# A helical minibinder for a Bacteroidia serine peptidase

A tryptophan on a strand, the only one in the site, is our landmark on today's target, a prolyl oligopeptidase family serine peptidase from Bacteroidia. Nearby lie a largely nonpolar helix face and the start of the target's chain. All the structures and binding effects we discuss come from calculation, not experiment.

Here is the target: MLQNIHAYVSGSGHSDILWAYHAFNYNFLFPDHVRIMANQYKMGTSFSHNKALYCKNNPLYWIENVNAPVLLWTGTEDQNVTANHSMAFYNALRKNKKSVIALFYKGEGHSLQDKEAQFDLTTRVLDWFDYFLKEETGIEWIDKGMEKGDAQ

And our starting binder, 81 residues long: HSFMAEIKIRIKNPSPEVKRLLRELEDAVREFNEASSPEDRERALRAIFFIVAEIVRELNDQGNLDGAVAVIRALWDFASS

Backbone model:
């Protein structure tokens, strides 16, 4: 499905299911493997019993198959899906010479609460769609971000 | 049939404009699920993205930023399914 889209937008997503499986979720105060196995991701088995399944479903292991521009965003204080997931995804995309821009909202958690941060995100997502889906030109923050691929 | 994609959006007290756009979105998602060719599926998918952009733009204009962010997250959930 995503391979047929000219642009991607990803917010606060798990980039590494293996890391998420072994992490502790400080937002809900329990080990994260419960939601990886049964609740949210429904893997159905532990990592030790089926390592191949976890590799097969790990976004970082298939990063080279991403062929469209990616806009990432996260809050830097996200205790549900830590910002390191977005940083790892950004680094993997850049290492594989993919088009990516990352937005980090300082002081924000998993859900953006600050109205200025919310407005910034929604405005940039609309710009992203205008640029890649409507093929509009001259959107400076996208032009410059793609030129170097640096996190912003 | 049993693997239909869906977008789950809840907007508190939506304006008539937002209600209309949400209905158009439902129609576009239905077309996506019912598409029998790659061309029809891609067309429906592009329509979904354009309608979502209009919903986000309308919510931003109304100052409903919580709703606009929720719509963006719902699109991501749909696209990653």
């Amino acid at each position: 499905m995503l391979q047929n889209i000219h642009a991607y937008v990803s917010g606060s997503g798990h980039s590494d299911i293996l890391w998420a499986y072994h992490a502790f979720n400080y937002n809900f105060l329990f080990p994260d493997h419960v939601r990886i196995m049964a609740n949210q991701y429904k893997m159905g088995t532990s990592f030790s019993h089926n390592k191949a399944l976890y590799c097969k479903n790990n976004p970082l292991y298939w990063i080279e198959n991403v062929n469209a521009p990616v806009l990432l965003w996260t809050g830097t204080e996200d205790q549900n899906v830590t910002a390191n997931h977005s940083m790892a995804f950004y680094n993997a995309l850049r290492k594989n010479k993919k088009s990516v821009i990352a937005l980090f909202y300082k002081g924000e958690g998993h859900s953006l609460q600050d109205k200025e941060a919310q407005f910034d995100l929604t405005t940039r997502v609309l710009d992203w769609f205008d640029y890649f889906l409507k093929e509009e030109t001259g959107i400076e923050w996208i032009d410059k971000g793609m030129e170097k691929g640096d996190a912003q | 049939h049993s693997f239909m994609a869906e977008i789950k959006i809840r907007i508190k007290n939506p304006s008539p404009e937002v209600k209309r756009l949400l209905r158009e979105l439902e129609d576009a998602v239905r077309e996506f699920n019912e598409a029998s060719s790659p061309e029809d599926r891609e067309r429906a998918l592009r329509a979904i993205f354009f309608i979502v952009a209009e919903i986000v733009r309308e919510l931003n204009d109304q100052g409903n930023l919580d709703g606009a962010v929720a719509v963006i997250r719902a699109l991501w959930d749909f696209a990653s399914s």

The binder meets the site mainly through its second and third helices. Each trial edits the best design so far, the incumbent, and is compared with it. Edited residues are always the binder's, and the residues they touch are the target's.

Trial 1. We begin with Glu42Arg and Leu65Thr. Glu42 grazes Asn4 and His6, while Leu65, in helix 3, rests on Lys115, Gln118 and Phe119. Predicted binding is essentially unchanged, so the incumbent stays. Arg42 finds no lasting partner. Thr65 keeps Phe119 and hydrogen-bonds to Gln118, perhaps offsetting the loss of a salt bridge between binder Asp66 and target Lys115.

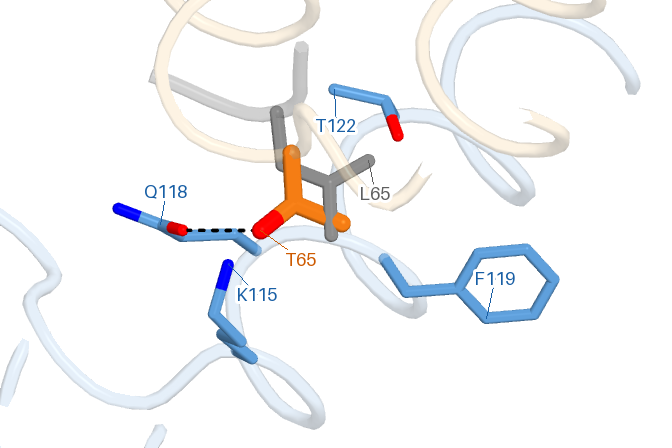
Leu65Thr near Lys115, Gln118 and Phe119, with the old side chain gray, the new one orange and target residues blue. Each close-up shows one of several predicted models, with close polar atoms joined by dashes; the text goes by what most predictions agree on, which may be fewer bonds.

Trial 2. Next come Phe49Leu and Phe50Ile, in helix 2. Phe49 touches Ile5, Phe129 and Leu133; Phe50 touches Leu133 and Lys134. The pair is predicted to be tolerated, without displacing the incumbent. Leu49 keeps only Leu133 and Ile50 holds nothing steadily, suggesting that neither ring is essential.

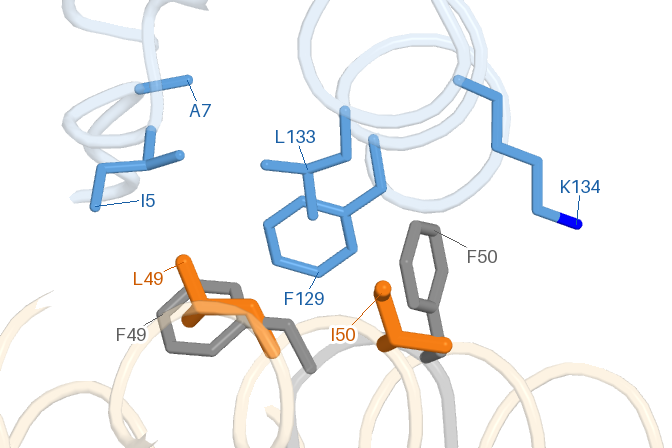
Phe49Leu and Phe50Ile beside target Ile5, Phe129, Leu133 and Lys134.

Trial 3. Now take Ile72Phe and Ser81Leu. Ile72, in helix 3, nestles against our landmark, Trp73, and against Thr122 and Val125; the terminal Ser81 brushes Met1. Computed binding goes down, and no reliable pose emerges. A ring may crowd position 72, though we cannot separate the edits.

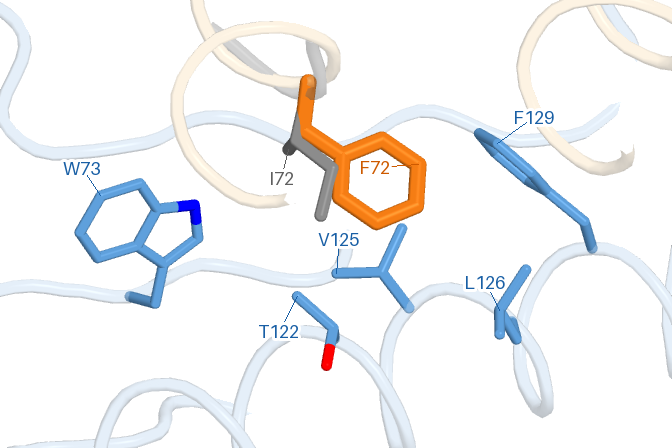
Ile72Phe among target Trp73, Thr122 and Val125.

Trial 4. Leu45Val and Phe50Tyr alter helix 2 residues that lie against Ile5 and against Leu133 and Lys134, respectively. The design ranks about level, and we keep the incumbent. Val45 loses its contact, while Tyr50 retains both partners and hydrogen-bonds to the Leu133 backbone. Gain and loss may cancel.

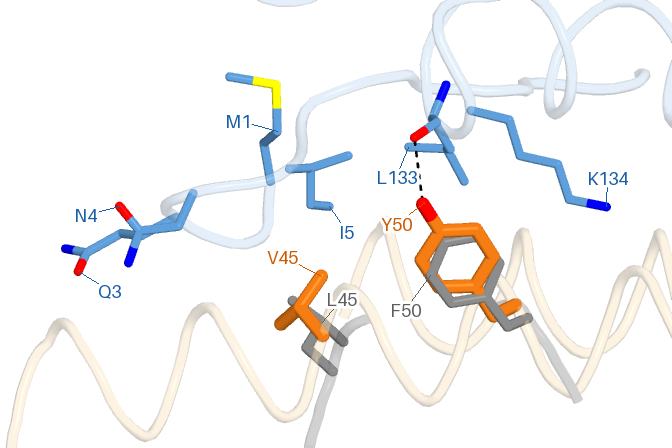
Phe50Tyr and Leu45Val with target Ile5, Leu133 and Lys134.

Trial 5. Consider Leu65Phe with Val69Leu. Leu65 covers Lys115, Gln118 and Phe119, and Val69, a turn along, also meets Gln118. The predicted effect is negative, with the binder's placement uncertain. Two enlarged neighbors may hold helix 3 away from the target.

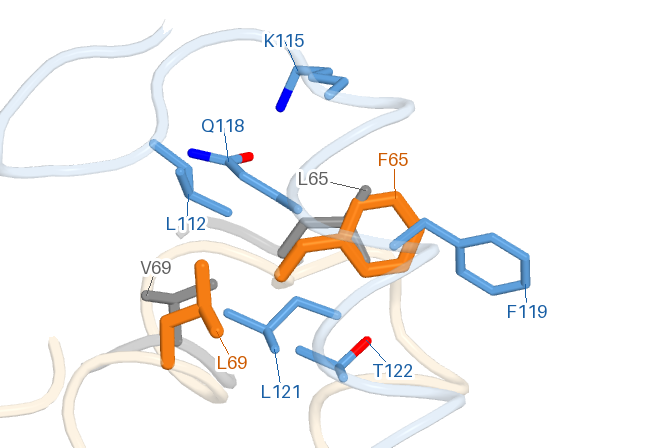
Leu65Phe and Val69Leu facing target Lys115, Gln118 and Phe119.

Trial 6. Here we have Arg46Ile and Ile72Glu. Arg46 hydrogen-bonds to the Leu133 backbone, and Ile72 sits between Trp73, Thr122 and Val125. Predicted binding is sharply reduced, leaving no dependable pose. Isoleucine cannot make that side-chain hydrogen bond, and a carboxylate would be costly to bury; either could matter.

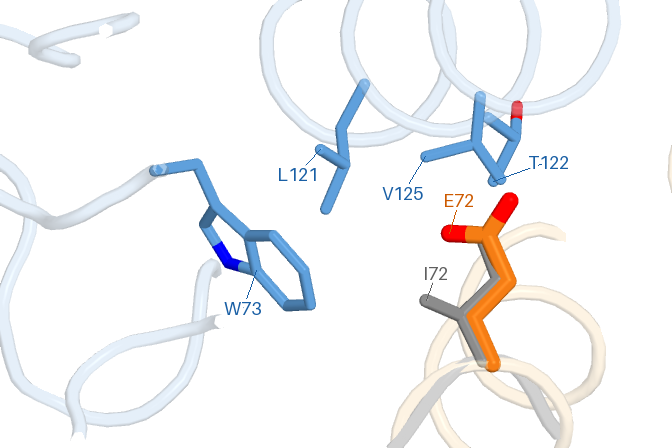
Ile72Glu overlaid on the incumbent's pose, near target Trp73, Leu121, Thr122 and Val125.

Trial 7. Leu65Ala and Trp76Phe both trim helix 3, where Leu65 spans Lys115, Gln118 and Phe119, and Trp76 lies on the strand residues Val9 and Ser10. Computed binding holds roughly steady, as does our choice of incumbent. The pose shifts: Ala65 keeps only Gln118, and Phe76 meets Val9, Val125 and Phe129. Apparently the interface can adjust to less bulk here.

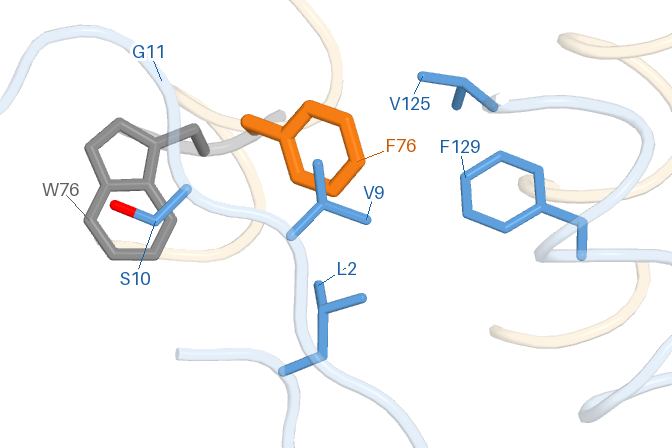
Trp76Phe with target Val9, Ser10, Val125 and Phe129.

Trial 8. We turn to Phe50Trp and Arg57Asn. Phe50 leans on Leu133 and Lys134. Arg57 lies over Leu126 and forms a salt bridge with Asp130, despite the like charge of Lys134 nearby. This design ranks far lower and cannot be placed with confidence. Asparagine would forfeit the salt bridge, and tryptophan may be too large.

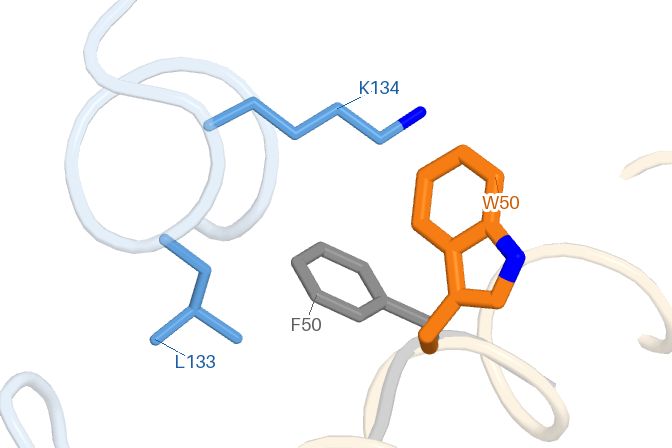
Phe50Trp beside target Leu133 and Lys134, overlaid on the incumbent's pose.

Trial 9. Phe50His revisits the contact with Leu133 and Lys134, alongside Glu54Asp, at a position without a steady partner. The predicted effect is neutral, so neither edit is kept. His50 touches the same two residues and Asp54 stays free. Position 50 seems to accept some polarity.

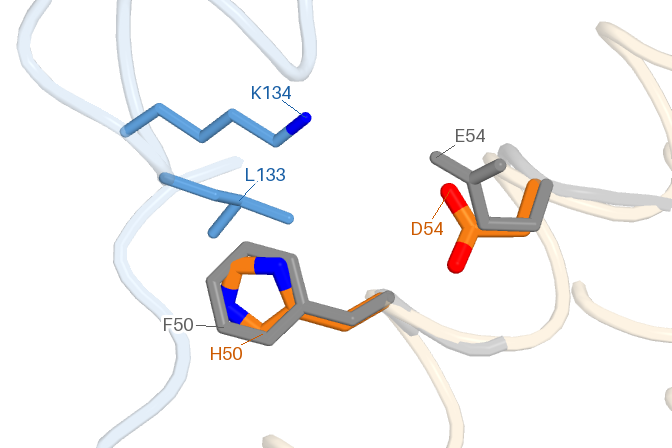
Phe50His and Glu54Asp near target Leu133 and Lys134.

Trial 10. The edits are Glu42Thr, Arg57Pro and Leu75Ile. Glu42 skims Asn4 and His6, Arg57 engages Leu126 and Asp130, and Leu75 touches Phe129. Together they are predicted to be severely damaging, and the pose is unresolved. Proline is a plausible cause, since it removes the salt bridge and disrupts helices, but it is not tested alone.

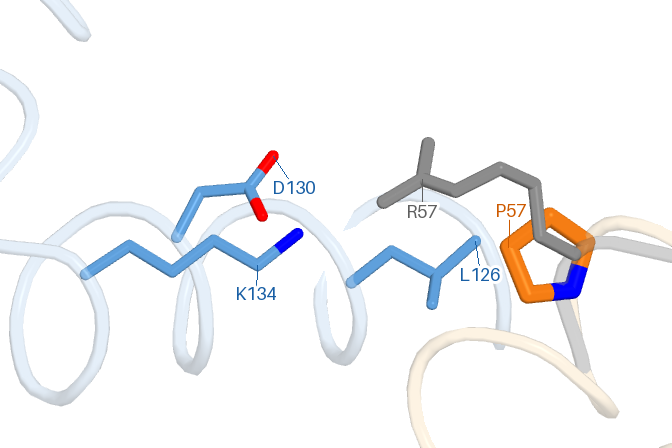
Arg57Pro overlaid on the incumbent's pose, opposite target Leu126, Asp130 and Lys134.

Trial 11. Now for Val56Thr and Ile72Tyr. Val56, in helix 2, contacts Thr122 and Leu126, next to Ile72's patch of Trp73, Thr122 and Val125. Computed binding goes down steeply, with no trustworthy pose. Both edits bring hydroxyls to a mostly nonpolar surface, and tyrosine adds bulk that may not fit.

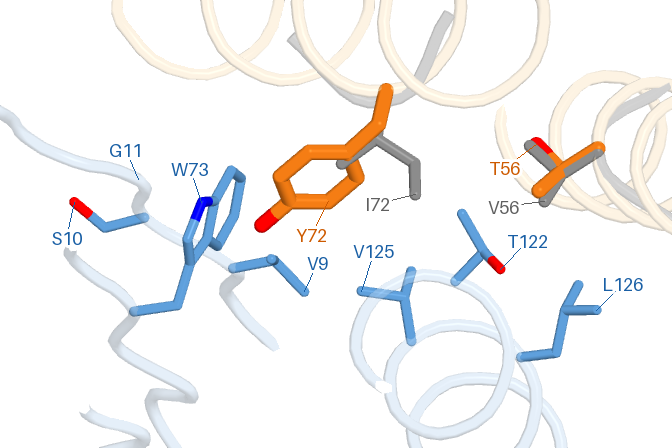
Ile72Tyr and Val56Thr overlaid on the incumbent's pose, near target Trp73, Thr122, Val125 and Leu126.

Trial 12. Glu39Ala changes a residue with no stable target contact, and Ala79Ile one that just reaches Met1 and Leu2. Predicted binding is improved, and this becomes the incumbent. Ala39 remains unengaged, but Ile79 packs against Leu2 and Tyr8, and binder Phe32 and Leu45 also pick up Leu2. Better coverage of the target's N-terminal stretch may explain the gain.

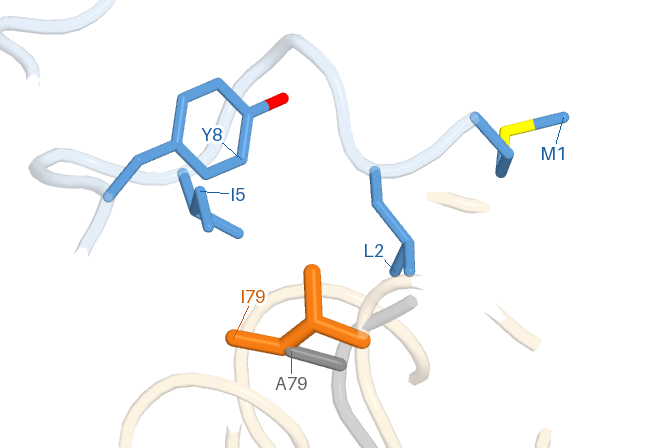
Ala79Ile with target Met1, Leu2, Ile5 and Tyr8.

Trial 13. Next are Leu45Met and Ala68Tyr. Leu45 now touches Leu2 and Ile5, while Ala68, in helix 3, sits against Thr122. The predicted effect is strongly negative, and no clear pose survives. Where a methyl group already reaches the target, tyrosine probably lacks room, although methionine may contribute.

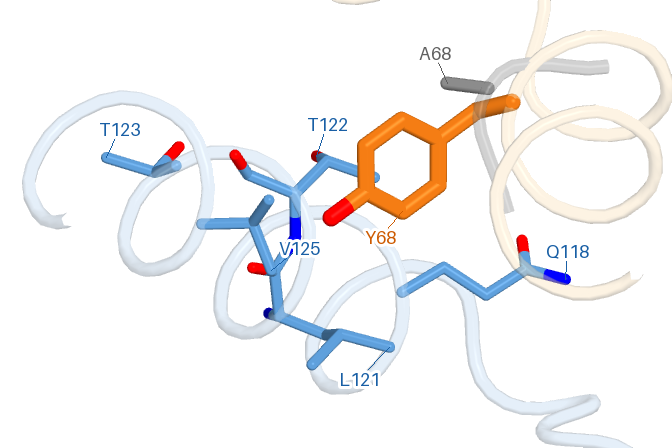
Ala68Tyr overlaid on the incumbent's pose, near target Gln118, Leu121 and Thr122.

Trial 14. Take Asn60Arg with Ile79Gln. Asn60, in helix 2, hydrogen-bonds to Thr122; Ile79 rests on Leu2 and Tyr8. The design ranks higher and takes over as incumbent. Arg60 stretches across Phe119 and Leu126 and hydrogen-bonds to Thr123. Gln79 keeps Tyr8 and bonds to the Ala7 backbone, while the Leu2 contacts disappear. Long side chains that combine packing with a polar tip seem to suit these edges.

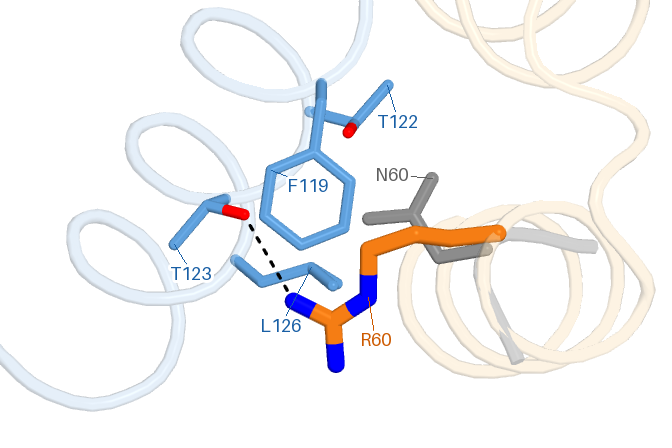
Asn60Arg with target Phe119, Thr122, Thr123 and Leu126.

Trial 15. We come to Glu42Asp, Phe49Gln and Phe50Leu. In the incumbent, Glu42 hydrogen-bonds to His6, Phe49 touches Phe129 and Leu133, and Phe50 touches Leu133 and Lys134. The combination is predicted to be advantageous, and we carry it forward. Every partner is retained; Asp42 adds packing against Ile5 and His6, and Gln49 hydrogen-bonds to the Ala7 backbone. A firmer hold on this loop is a likely explanation.

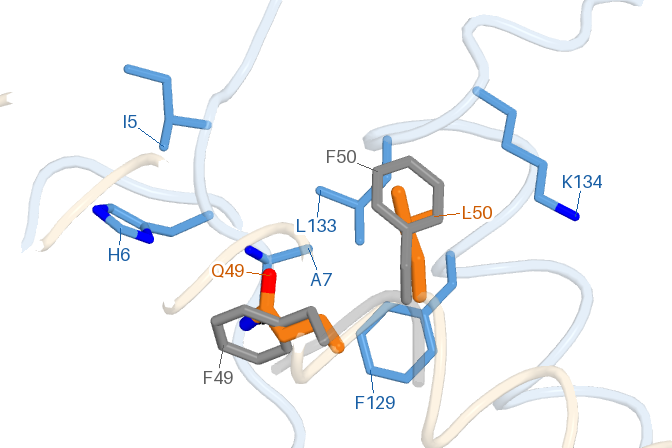
Phe49Gln and Phe50Leu near target Ala7, Phe129, Leu133 and Lys134.

Trial 16. Val56Leu enlarges a residue touching Thr122 and Leu126, and Trp76Ala shrinks one now resting on Ser10. Computed binding goes up, giving a new incumbent. Leu56 lies on Val125 and Leu126, and Ala76 only skims the strand. Binder Ile72 gains Leu121 as binder Val69 loses it, and Gln79 bonds to the Val9 backbone. Together the edits may let the helices seat more snugly.

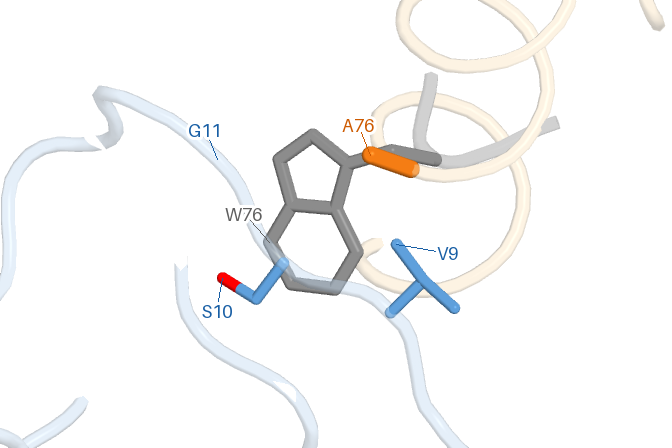
Trp76Ala beside target Val9, Ser10 and Gly11.

Trial 17. Here are Gln49Lys, Asp66Glu and Ala76Lys. Gln49 links Ala7, Phe129 and Leu133; Asp66 pairs with Lys115 and Gln118; Ala76 brushes Val9, Ser10 and Gly11. Predicted binding is about unchanged, and the incumbent remains. Lys49 reproduces glutamine's contacts, Lys76 reaches Ser10, and Glu66 loses both polar bonds. That salt bridge again looks dispensable.

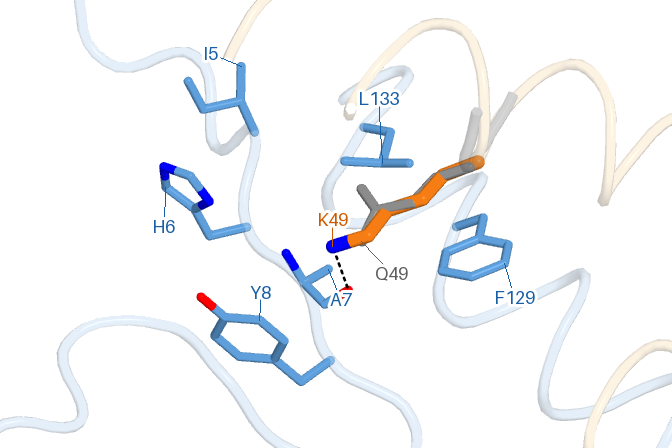
Gln49Lys with target Ala7, Phe129 and Leu133.

Trial 18. Consider Arg60Gln and Ile72Lys. Arg60 contacts Phe119, Thr122 and Thr123, and Ile72 is surrounded by Trp73, Leu121, Thr122 and Val125. The variant ranks much lower, without a credible pose. Burying lysine's charge is probably unfavorable, and glutamine may lack arginine's reach.

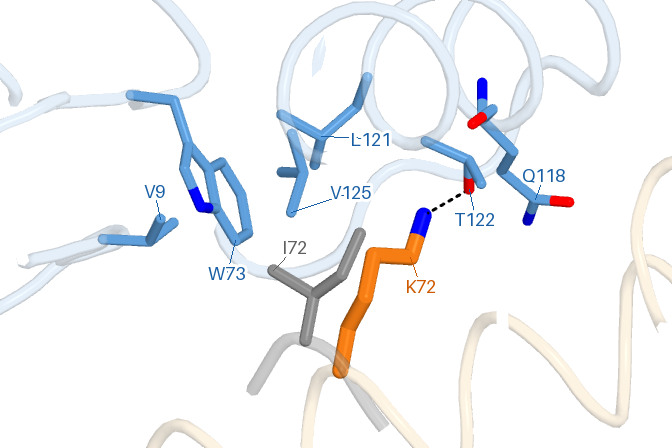
Ile72Lys overlaid on the incumbent's pose, among target Trp73, Leu121, Thr122 and Val125.

The best design is therefore that of trial 16, carrying Glu39Ala, Glu42Asp, Phe49Gln, Phe50Leu, Val56Leu, Asn60Arg, Trp76Ala and Ala79Gln. Its predicted binding is greatly improved over the start, and its interface is modelled with confidence.

Its sequence is: HSFMAEIKIRIKNPSPEVKRLLRELEDAVREFNEASSPADRDRALRAIQLIVAEILRELRDQGNLDGAVAVIRALADFQSS

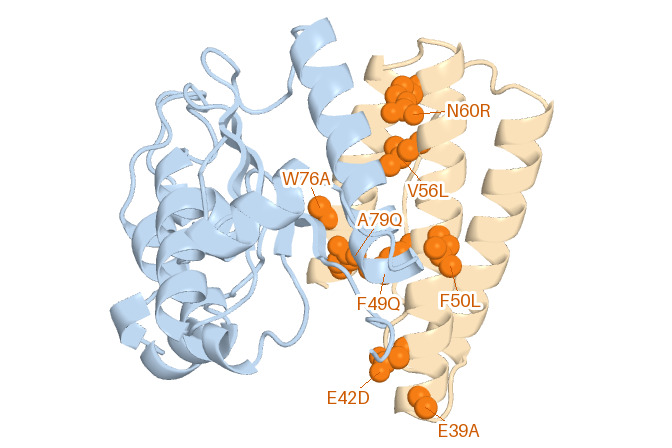
The final complex, with the target pale blue, the binder pale orange and side chains differing from the start as orange spheres.

So what does this target want? With the caution that edits always came in groups, the predictions favor an aliphatic center: binder Ile72 against target Trp73, Leu121 and Val125, Leu56 on Val125 and Leu126, and a small Ala68 against Thr122. Binder Ala53 and Leu75 cover target Phe129.

Around that center, they favor polar side chains that also pack. Binder Arg57 pairs with target Asp130, Arg60 with Thr123, and Asp42 with His6. Binder Arg46, Gln49, Arg73 and Gln79 hydrogen-bond to the target's backbone. Binder positions 50, 65 and 76 are more forgiving and need no large ring.

What the predictions disfavor, in the combinations tried, is a charge or ring at binder position 72, added bulk at 68 or at 65 and 69 together, and the loss of arginine at 57.